# Substitutions in a minibinder against a Luteimonas STAS domain-containing protein

Target, a STAS domain-containing protein from Luteimonas: MAVATLDRDLGIEASGALKTALAAHLHAPSVELDAGGVERVHTAGLQVLLAWWQARESAGRQTRWSGCSETLRSAAATLGLATALGLDGLDDTHTHNGEQPS

Starting minibinder: MSKKERAWRKIERDVKGLRRRVREKGEEILRRMREEGDIPLSRLEENLLEDYRNAPRTFRKIRKLVRKFFQ

Structure prediction before any mutation:
């Protein structure tokens, strides 16, 4: 399980660094994305995230959030990207400890 | 059509919607400023207005950058 931690600034000036950081994990079978520290969000950063997420999804790779700041979640929701970025609710990695159906 | 081409087409559709929504939000903020005067904006609203003002250049730049994920 690889962990990718997002920088606090996802603005236009940081988009090249963001792309480079995410590209390092593009092919990992499974990535946890930690965006708990994101404080500044512009559409430039959202486009990079969206494209990276979709590239991984189309290749069948697992991506999930281990943290997502209110700033990022709110921006994604306001701009209609919550579903596309897997932010609609609890992710698919939820498990039931102590209760196994079969 | 390859998996990469389908994924890229989906990104283009999602980004078109994103650009439209940024335009809509930016125009709403400007309308409020005209009608209500100099109003305080939340951080999100400030960022949206900046994106609205820079949208053609910003979207074009990022499209070139992220195309690499699909090559």
């Amino acid at each position: 399980m690889a962990v990718a931690t997002l920088d606090r600034d996802l603005g236009i000036e940081a988009s090249g660094a963001l792309k480079t950081a995410l590209a390092a994990h593009l092919h990992a079978p499974s990535v946890e994305l930690d965006a708990g520290g994101v404080e500044r969000v512009h559409t430039a950063g959202l486009q990079v995230l969206l494209a990276w997420w979709q590239a991984r999804e189309s290749a069948g790779r697992q991506t999930r959030w281990s943290g997502c700041s209110e700033t990022l979640r709110s921006a994604a929701a306001t701009l209609g990207l919550a579903t596309a970025l897997g932010l609609d609710g609890l992710d698919d990695t939820h498990t039931h400890n102590g209760e196994q159906p079969s | 059509m390859s998996k990469k081409e389908r994924a890229w087409r989906k990104i283009e559709r999602d980004v078109k919607g994103l650009r439209r929504r940024v335009r809509e939000k930016g125009e709403e903020i400007l309308r409020r400023m005209r009608e209500e005067g100099d109003i305080p904006l939340s951080r999100l609203e400030e960022n949206l207005l900046e994106d609205y003002r820079n949208a053609p250049r910003t979207f074009r730049k990022i499209r070139k950058l992220v195309r690499k994920f699909f090559q």

All structures and binding outcomes described here are computed predictions, with no affinity measurements behind them.

## L65F

The L65F mutant shows greatly reduced predicted binding relative to the starting design, the first running best. Leu65, in binder helix 2, rests against target Ser15 and Lys19. Phenylalanine keeps Lys19 but trades Ser15 for Val48, and several contacts of binder helix 1 rearrange. The rigid ring may fit only by shifting the binder.

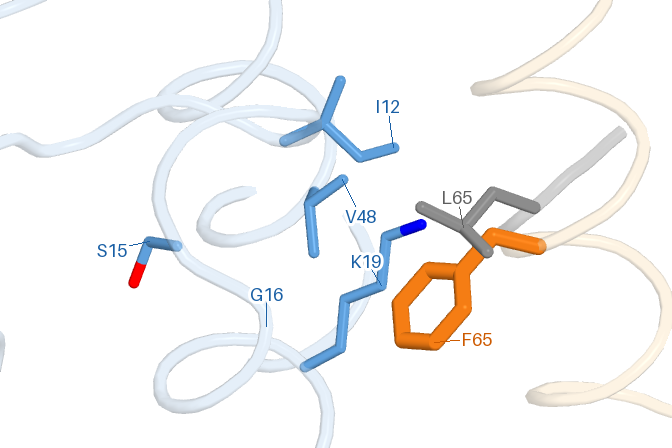
L65F beside target Ser15, Lys19 and Val48, with the old side chain in gray, the new one in orange and target residues in blue. Only one of the repeated predictions is pictured each time, with dashes for its possible hydrogen bonds; the text goes by what most predictions agree on, which may be fewer bonds.

## L18Y

The predicted consequence of L18Y is sharply weakened binding. Leu18, in binder helix 1, lies against target Thr43, Leu79 and Leu81. Tyrosine retains these, reaches Gln47 and hydrogen-bonds to the Thr43 backbone, while binder Asp51 loses its hydrogen bond to target His42. The added contacts may not repay the cost of fitting a large, polar-tipped ring into a leucine-lined site.

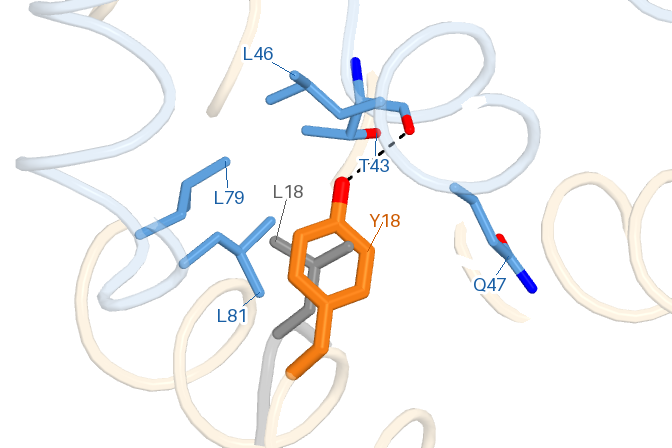
L18Y with target Thr43, Gln47, Leu79 and Leu81.

## I62T+F69I

With I62T+F69I, the binder is expected to grip the target far less well. Threonine at binder position 62 keeps the contacts with target Ala44 and Gln47. Binder Phe69 spans target Lys19, Ala23, Leu26, Val48, Ala51 and Trp52, whereas isoleucine reaches only Lys19. Vacating this largely hydrophobic patch is a plausible cause, although the two substitutions are not separated.

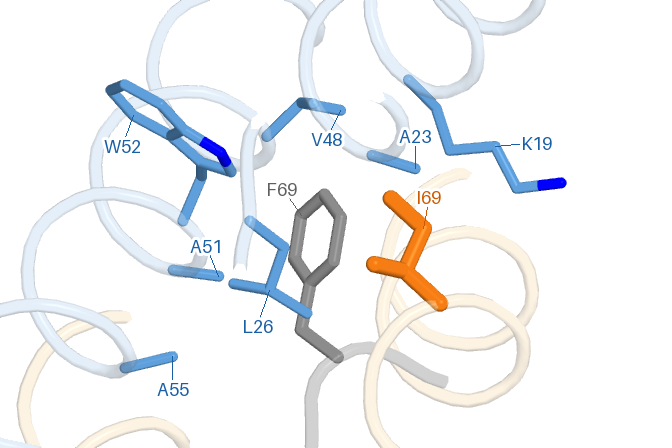
F69I with target Lys19, Ala23, Leu26, Val48, Ala51 and Trp52.

## I62S

For the I62S mutant, the modelled interface binds worse. Serine still meets target Gln47 but gives up Ala44, and binder Thr58 loses target Ile12. A small polar side chain probably buries too little surface at this point in helix 2.

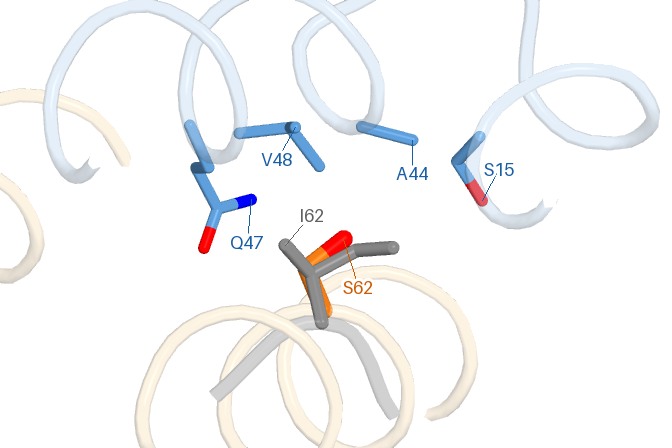
I62S with target Ala44, Gln47 and Val48.

## E50N+R63H

The E50N+R63H mutant shows reduced predicted binding. Binder Glu50 lies against target His42, which the shorter asparagine only grazes. Binder position 63 is marginal to target Gln47 as either arginine or histidine. Reduced cover of His42 may contribute, as may the loss of contact between binder Leu65 and target Ser15, but neither substitution is isolated.

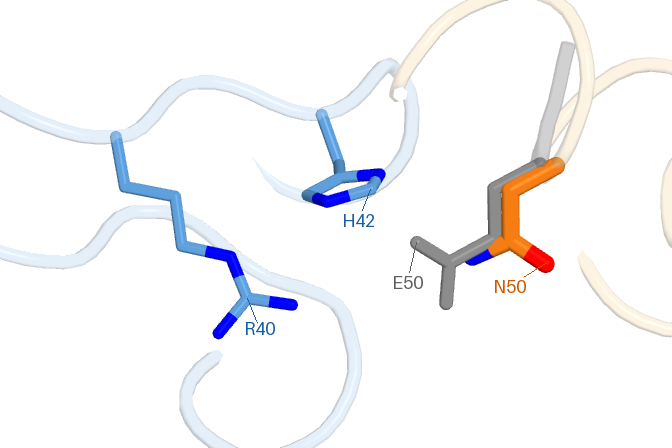
E50N with target Arg40 and His42.

## A7I+K68R

The computed consequence of A7I+K68R is much weaker binding. Binder Ala7 only brushes target Gln54 and Ser58, and isoleucine makes firmer contact with Ser58. At binder position 68, arginine largely gives up lysine's contact with target Lys19. Binder Ile11 and Phe69 also lose target Leu50 and Val48, respectively, so a gain at the edge may come at the expense of hydrophobic packing. Either substitution could be responsible.

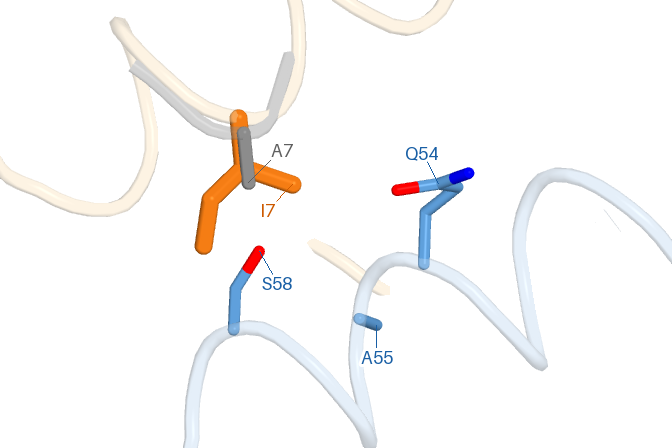
A7I with target Gln54, Ala55 and Ser58.

## L18I

With L18I, the binder is predicted to hold the target less well. Isoleucine keeps target Thr43 and Leu81 but loses Leu79, and a new salt bridge between binder Glu50 and target Arg40 does not compensate. Together with L18Y, this suggests that the site selects for leucine's shape, since even an isomer that branches nearer the backbone fares worse.

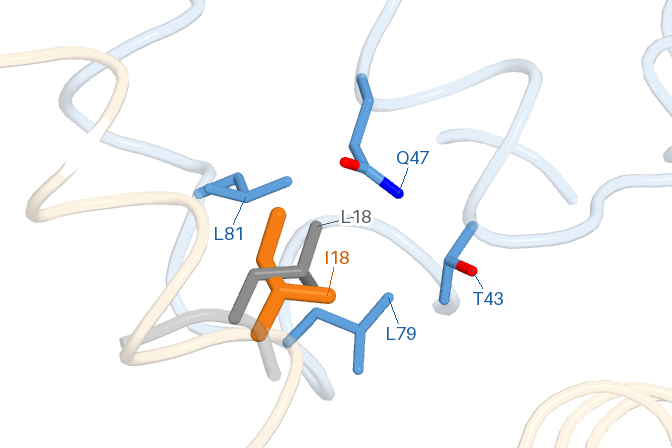
L18I with target Thr43, Leu79 and Leu81.

## F59L+F69P

For the F59L+F69P mutant, the modelled interface binds far worse. Binder Phe59 loses target Gln47, and Phe69 loses the whole patch around target Trp52; neither replacement makes a lasting contact. Proline also lacks a backbone amide hydrogen and may disturb the end of helix 2, consistent with binder Phe70 leaving target Ala55. Each substitution's share is unresolved.

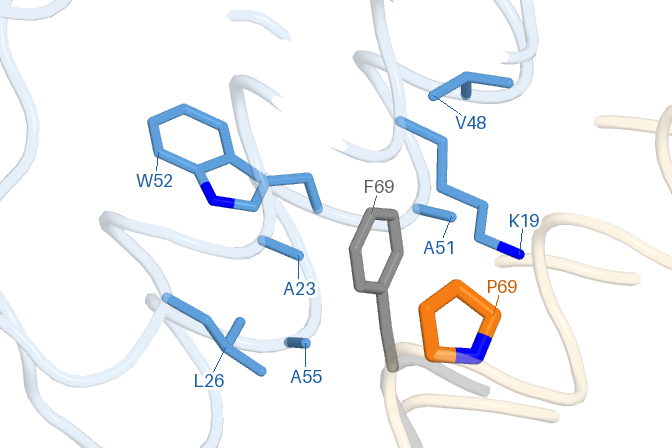
F69P with target Lys19, Ala23, Leu26, Val48, Ala51 and Trp52.

## D14T+L44T

The D14T+L44T mutant shows improved predicted binding and becomes the running best. Binder Asp14 scarcely reaches target Leu50, whereas threonine settles against it. At binder position 44, threonine keeps target Thr78 but relinquishes Ala75. Replacing a carboxylate with a neutral, methyl-bearing side chain should suit the nonpolar Leu50, although the gain can be credited only to the pair.

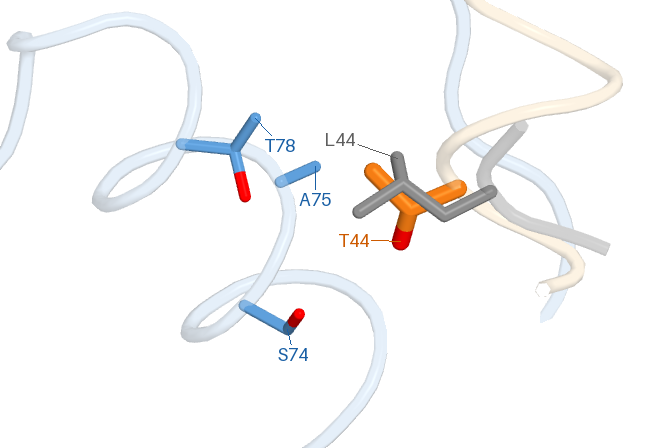
L44T with target Ser74, Ala75 and Thr78.

## I11F

The predicted consequence of I11F is strengthened binding, and it joins D14T+L44T in the running best. Binder Ile11 contacts target Leu50, Ala51 and Gln54. Phenylalanine keeps the first two and engages Gln54 through a backbone hydrogen bond.

Binder Thr14 also gains a hydrogen bond to target Gln54, and binder Leu18 and Ile62 reach target Gln47 and Val48, respectively, although binder Val15 loses Gln47. The ring probably covers this nonpolar surface better and helps seat both helices.

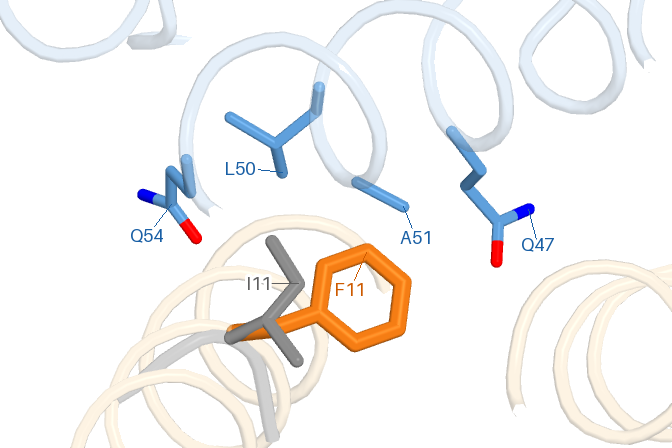
I11F with target Gln47, Leu50, Ala51 and Gln54.

## F70Y

With F70Y, the binder is expected to grip the target about as well as the running best, which retains Phe70. Tyrosine preserves the contacts with target Ala51 and Ala55 and adds hydrogen bonds to their backbone. These may merely offset the cost of taking the hydroxyl out of water.

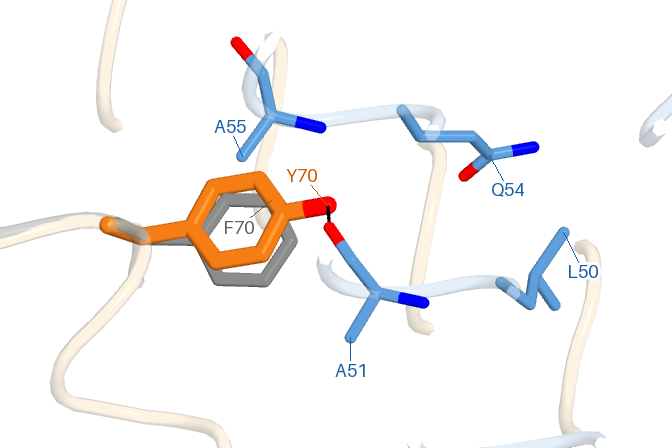
F70Y with target Ala51, Gln54 and Ala55.

## N47H+L48F

For the N47H+L48F mutant, the modelled interface binds worse. Binder Asn47 hydrogen-bonds to target His42 and the Val41 backbone, whereas histidine forms neither bond and only skims Val41. At binder position 48, phenylalanine keeps target Leu79 and adds Thr78. Losing the amide's grip on the target loop is the likelier cause, though the ring at position 48 could also contribute.

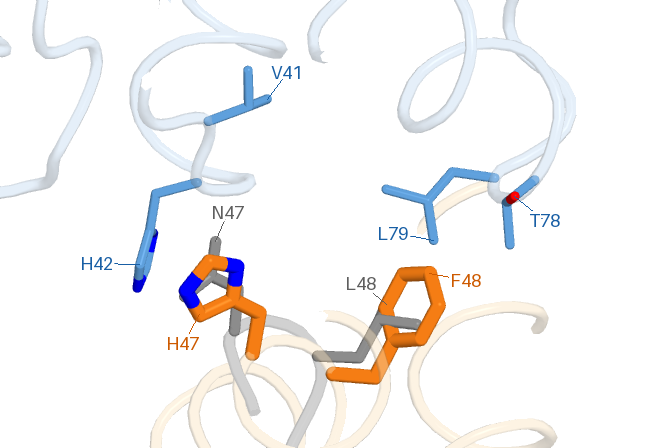
N47H+L48F with target Val41, His42, Thr78 and Leu79.

## E50M

The E50M mutant shows essentially unchanged predicted binding and is not carried forward. Methionine lies against target His42 as glutamate does. Given that the shorter asparagine in E50N+R63H nearly loses this contact, reach may matter more than charge at binder position 50.

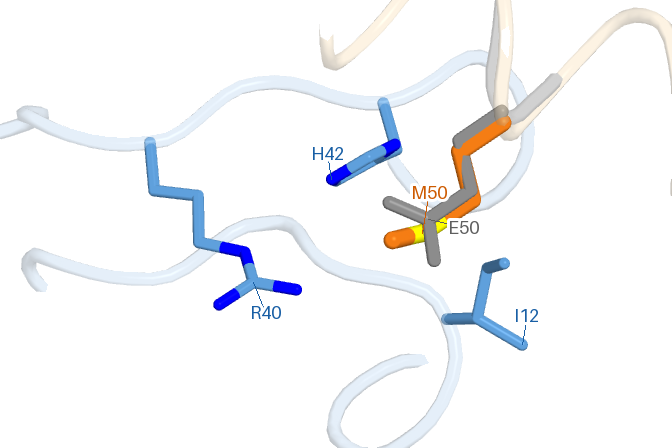
E50M with target Arg40 and His42.

## K10R

The computed consequence of K10R is preserved binding, and the running best keeps Lys10. In that design, binder Lys10 contacts target Gln54 and forms a salt bridge with Glu57. Arginine does both, suggesting that either long, positive side chain serves.

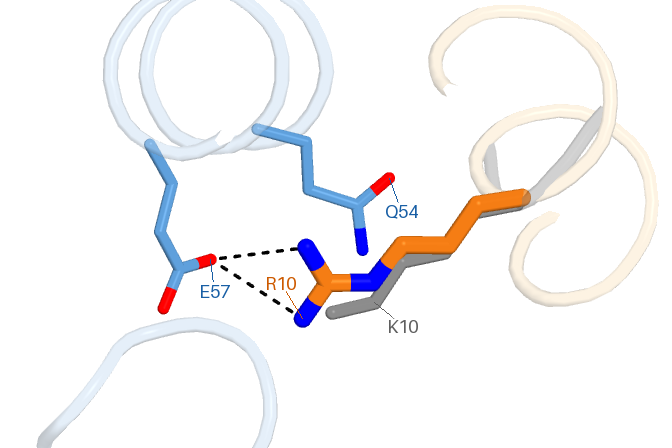
K10R with target Gln54 and Glu57.

## F69L

With F69L, the binder is predicted to grip the target about the same, and Phe69 stays. Leucine retains target Lys19, Ala51 and Trp52 but loses Ala23 and Leu26, while binder Leu65 gains target Gly16. An aromatic ring thus appears dispensable. Isoleucine and proline both miss Ala51 and Trp52, hinting that these contacts matter, although each was tested with a second substitution and on the starting design.

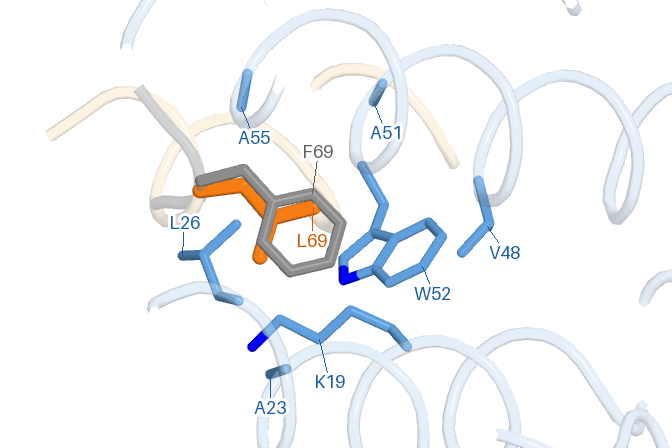
F69L with target Lys19, Ala23, Leu26, Ala51 and Trp52.

## V22T+L65M

For the V22T+L65M mutant, the modelled interface binds worse. Binder Val22 is only marginally near target Thr43 and Leu79, and threonine moves into contact with Thr43. Methionine at binder position 65 keeps target Lys19 but trades Ser15 for Gly16, and binder Asp51 loses its hydrogen bond to target His42. The loss of Ser15 echoes L65F and suggests that leucine fits best, though V22T may share responsibility.

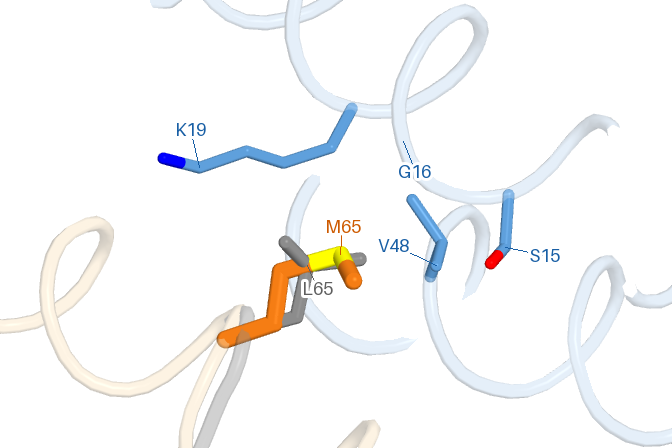
L65M with target Ser15, Gly16 and Lys19.

## Final design

The best design overall carries I11F+D14T+L44T. It is predicted to bind better than the starting design, with a confidently modelled interface.

Final sequence: MSKKERAWRKFERTVKGLRRRVREKGEEILRRMREEGDIPLSRTEENLLEDYRNAPRTFRKIRKLVRKFFQ

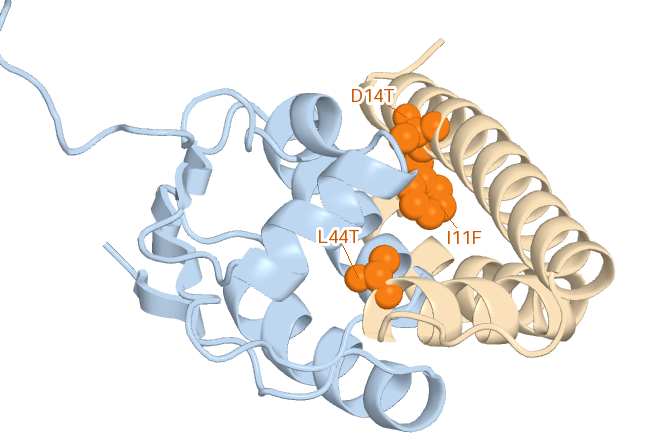
The final complex, with the target in pale blue, the binder in pale orange and the side chains that differ from the start as orange spheres.

## What the predictions favor

The predictions favor well-fitted hydrophobic side chains against the target's helices. In binder helix 1, these are phenylalanine at position 11, over target Leu50 and Ala51, and leucine at 18, against target Thr43, Leu79 and Leu81. In helix 2, they are isoleucine at 62, against target Ala44, Gln47 and Val48, and leucine at 65, against target Ser15 and Lys19. Binder position 69 accepts phenylalanine or leucine reaching target Ala51 and Trp52, and position 70 accepts phenylalanine or tyrosine.

Among polar residues, the models support keeping binder Asn47 and Asp51, which hydrogen-bond to the target segment from Val41 to Thr43. Threonines at binder positions 14 and 44 are favored as a pair. Binder position 10 takes lysine or arginine opposite target Glu57, and position 50 takes glutamate or methionine along target His42.

The predictions disfavor aromatic rings at binder positions 18 and 65, isoleucine at 18 and serine at 62. Less certainly, because the evidence comes from double mutants, they disfavor vacating the patch under binder position 69 or replacing Asn47. Added contacts or hydrogen bonds do not by themselves improve predicted binding.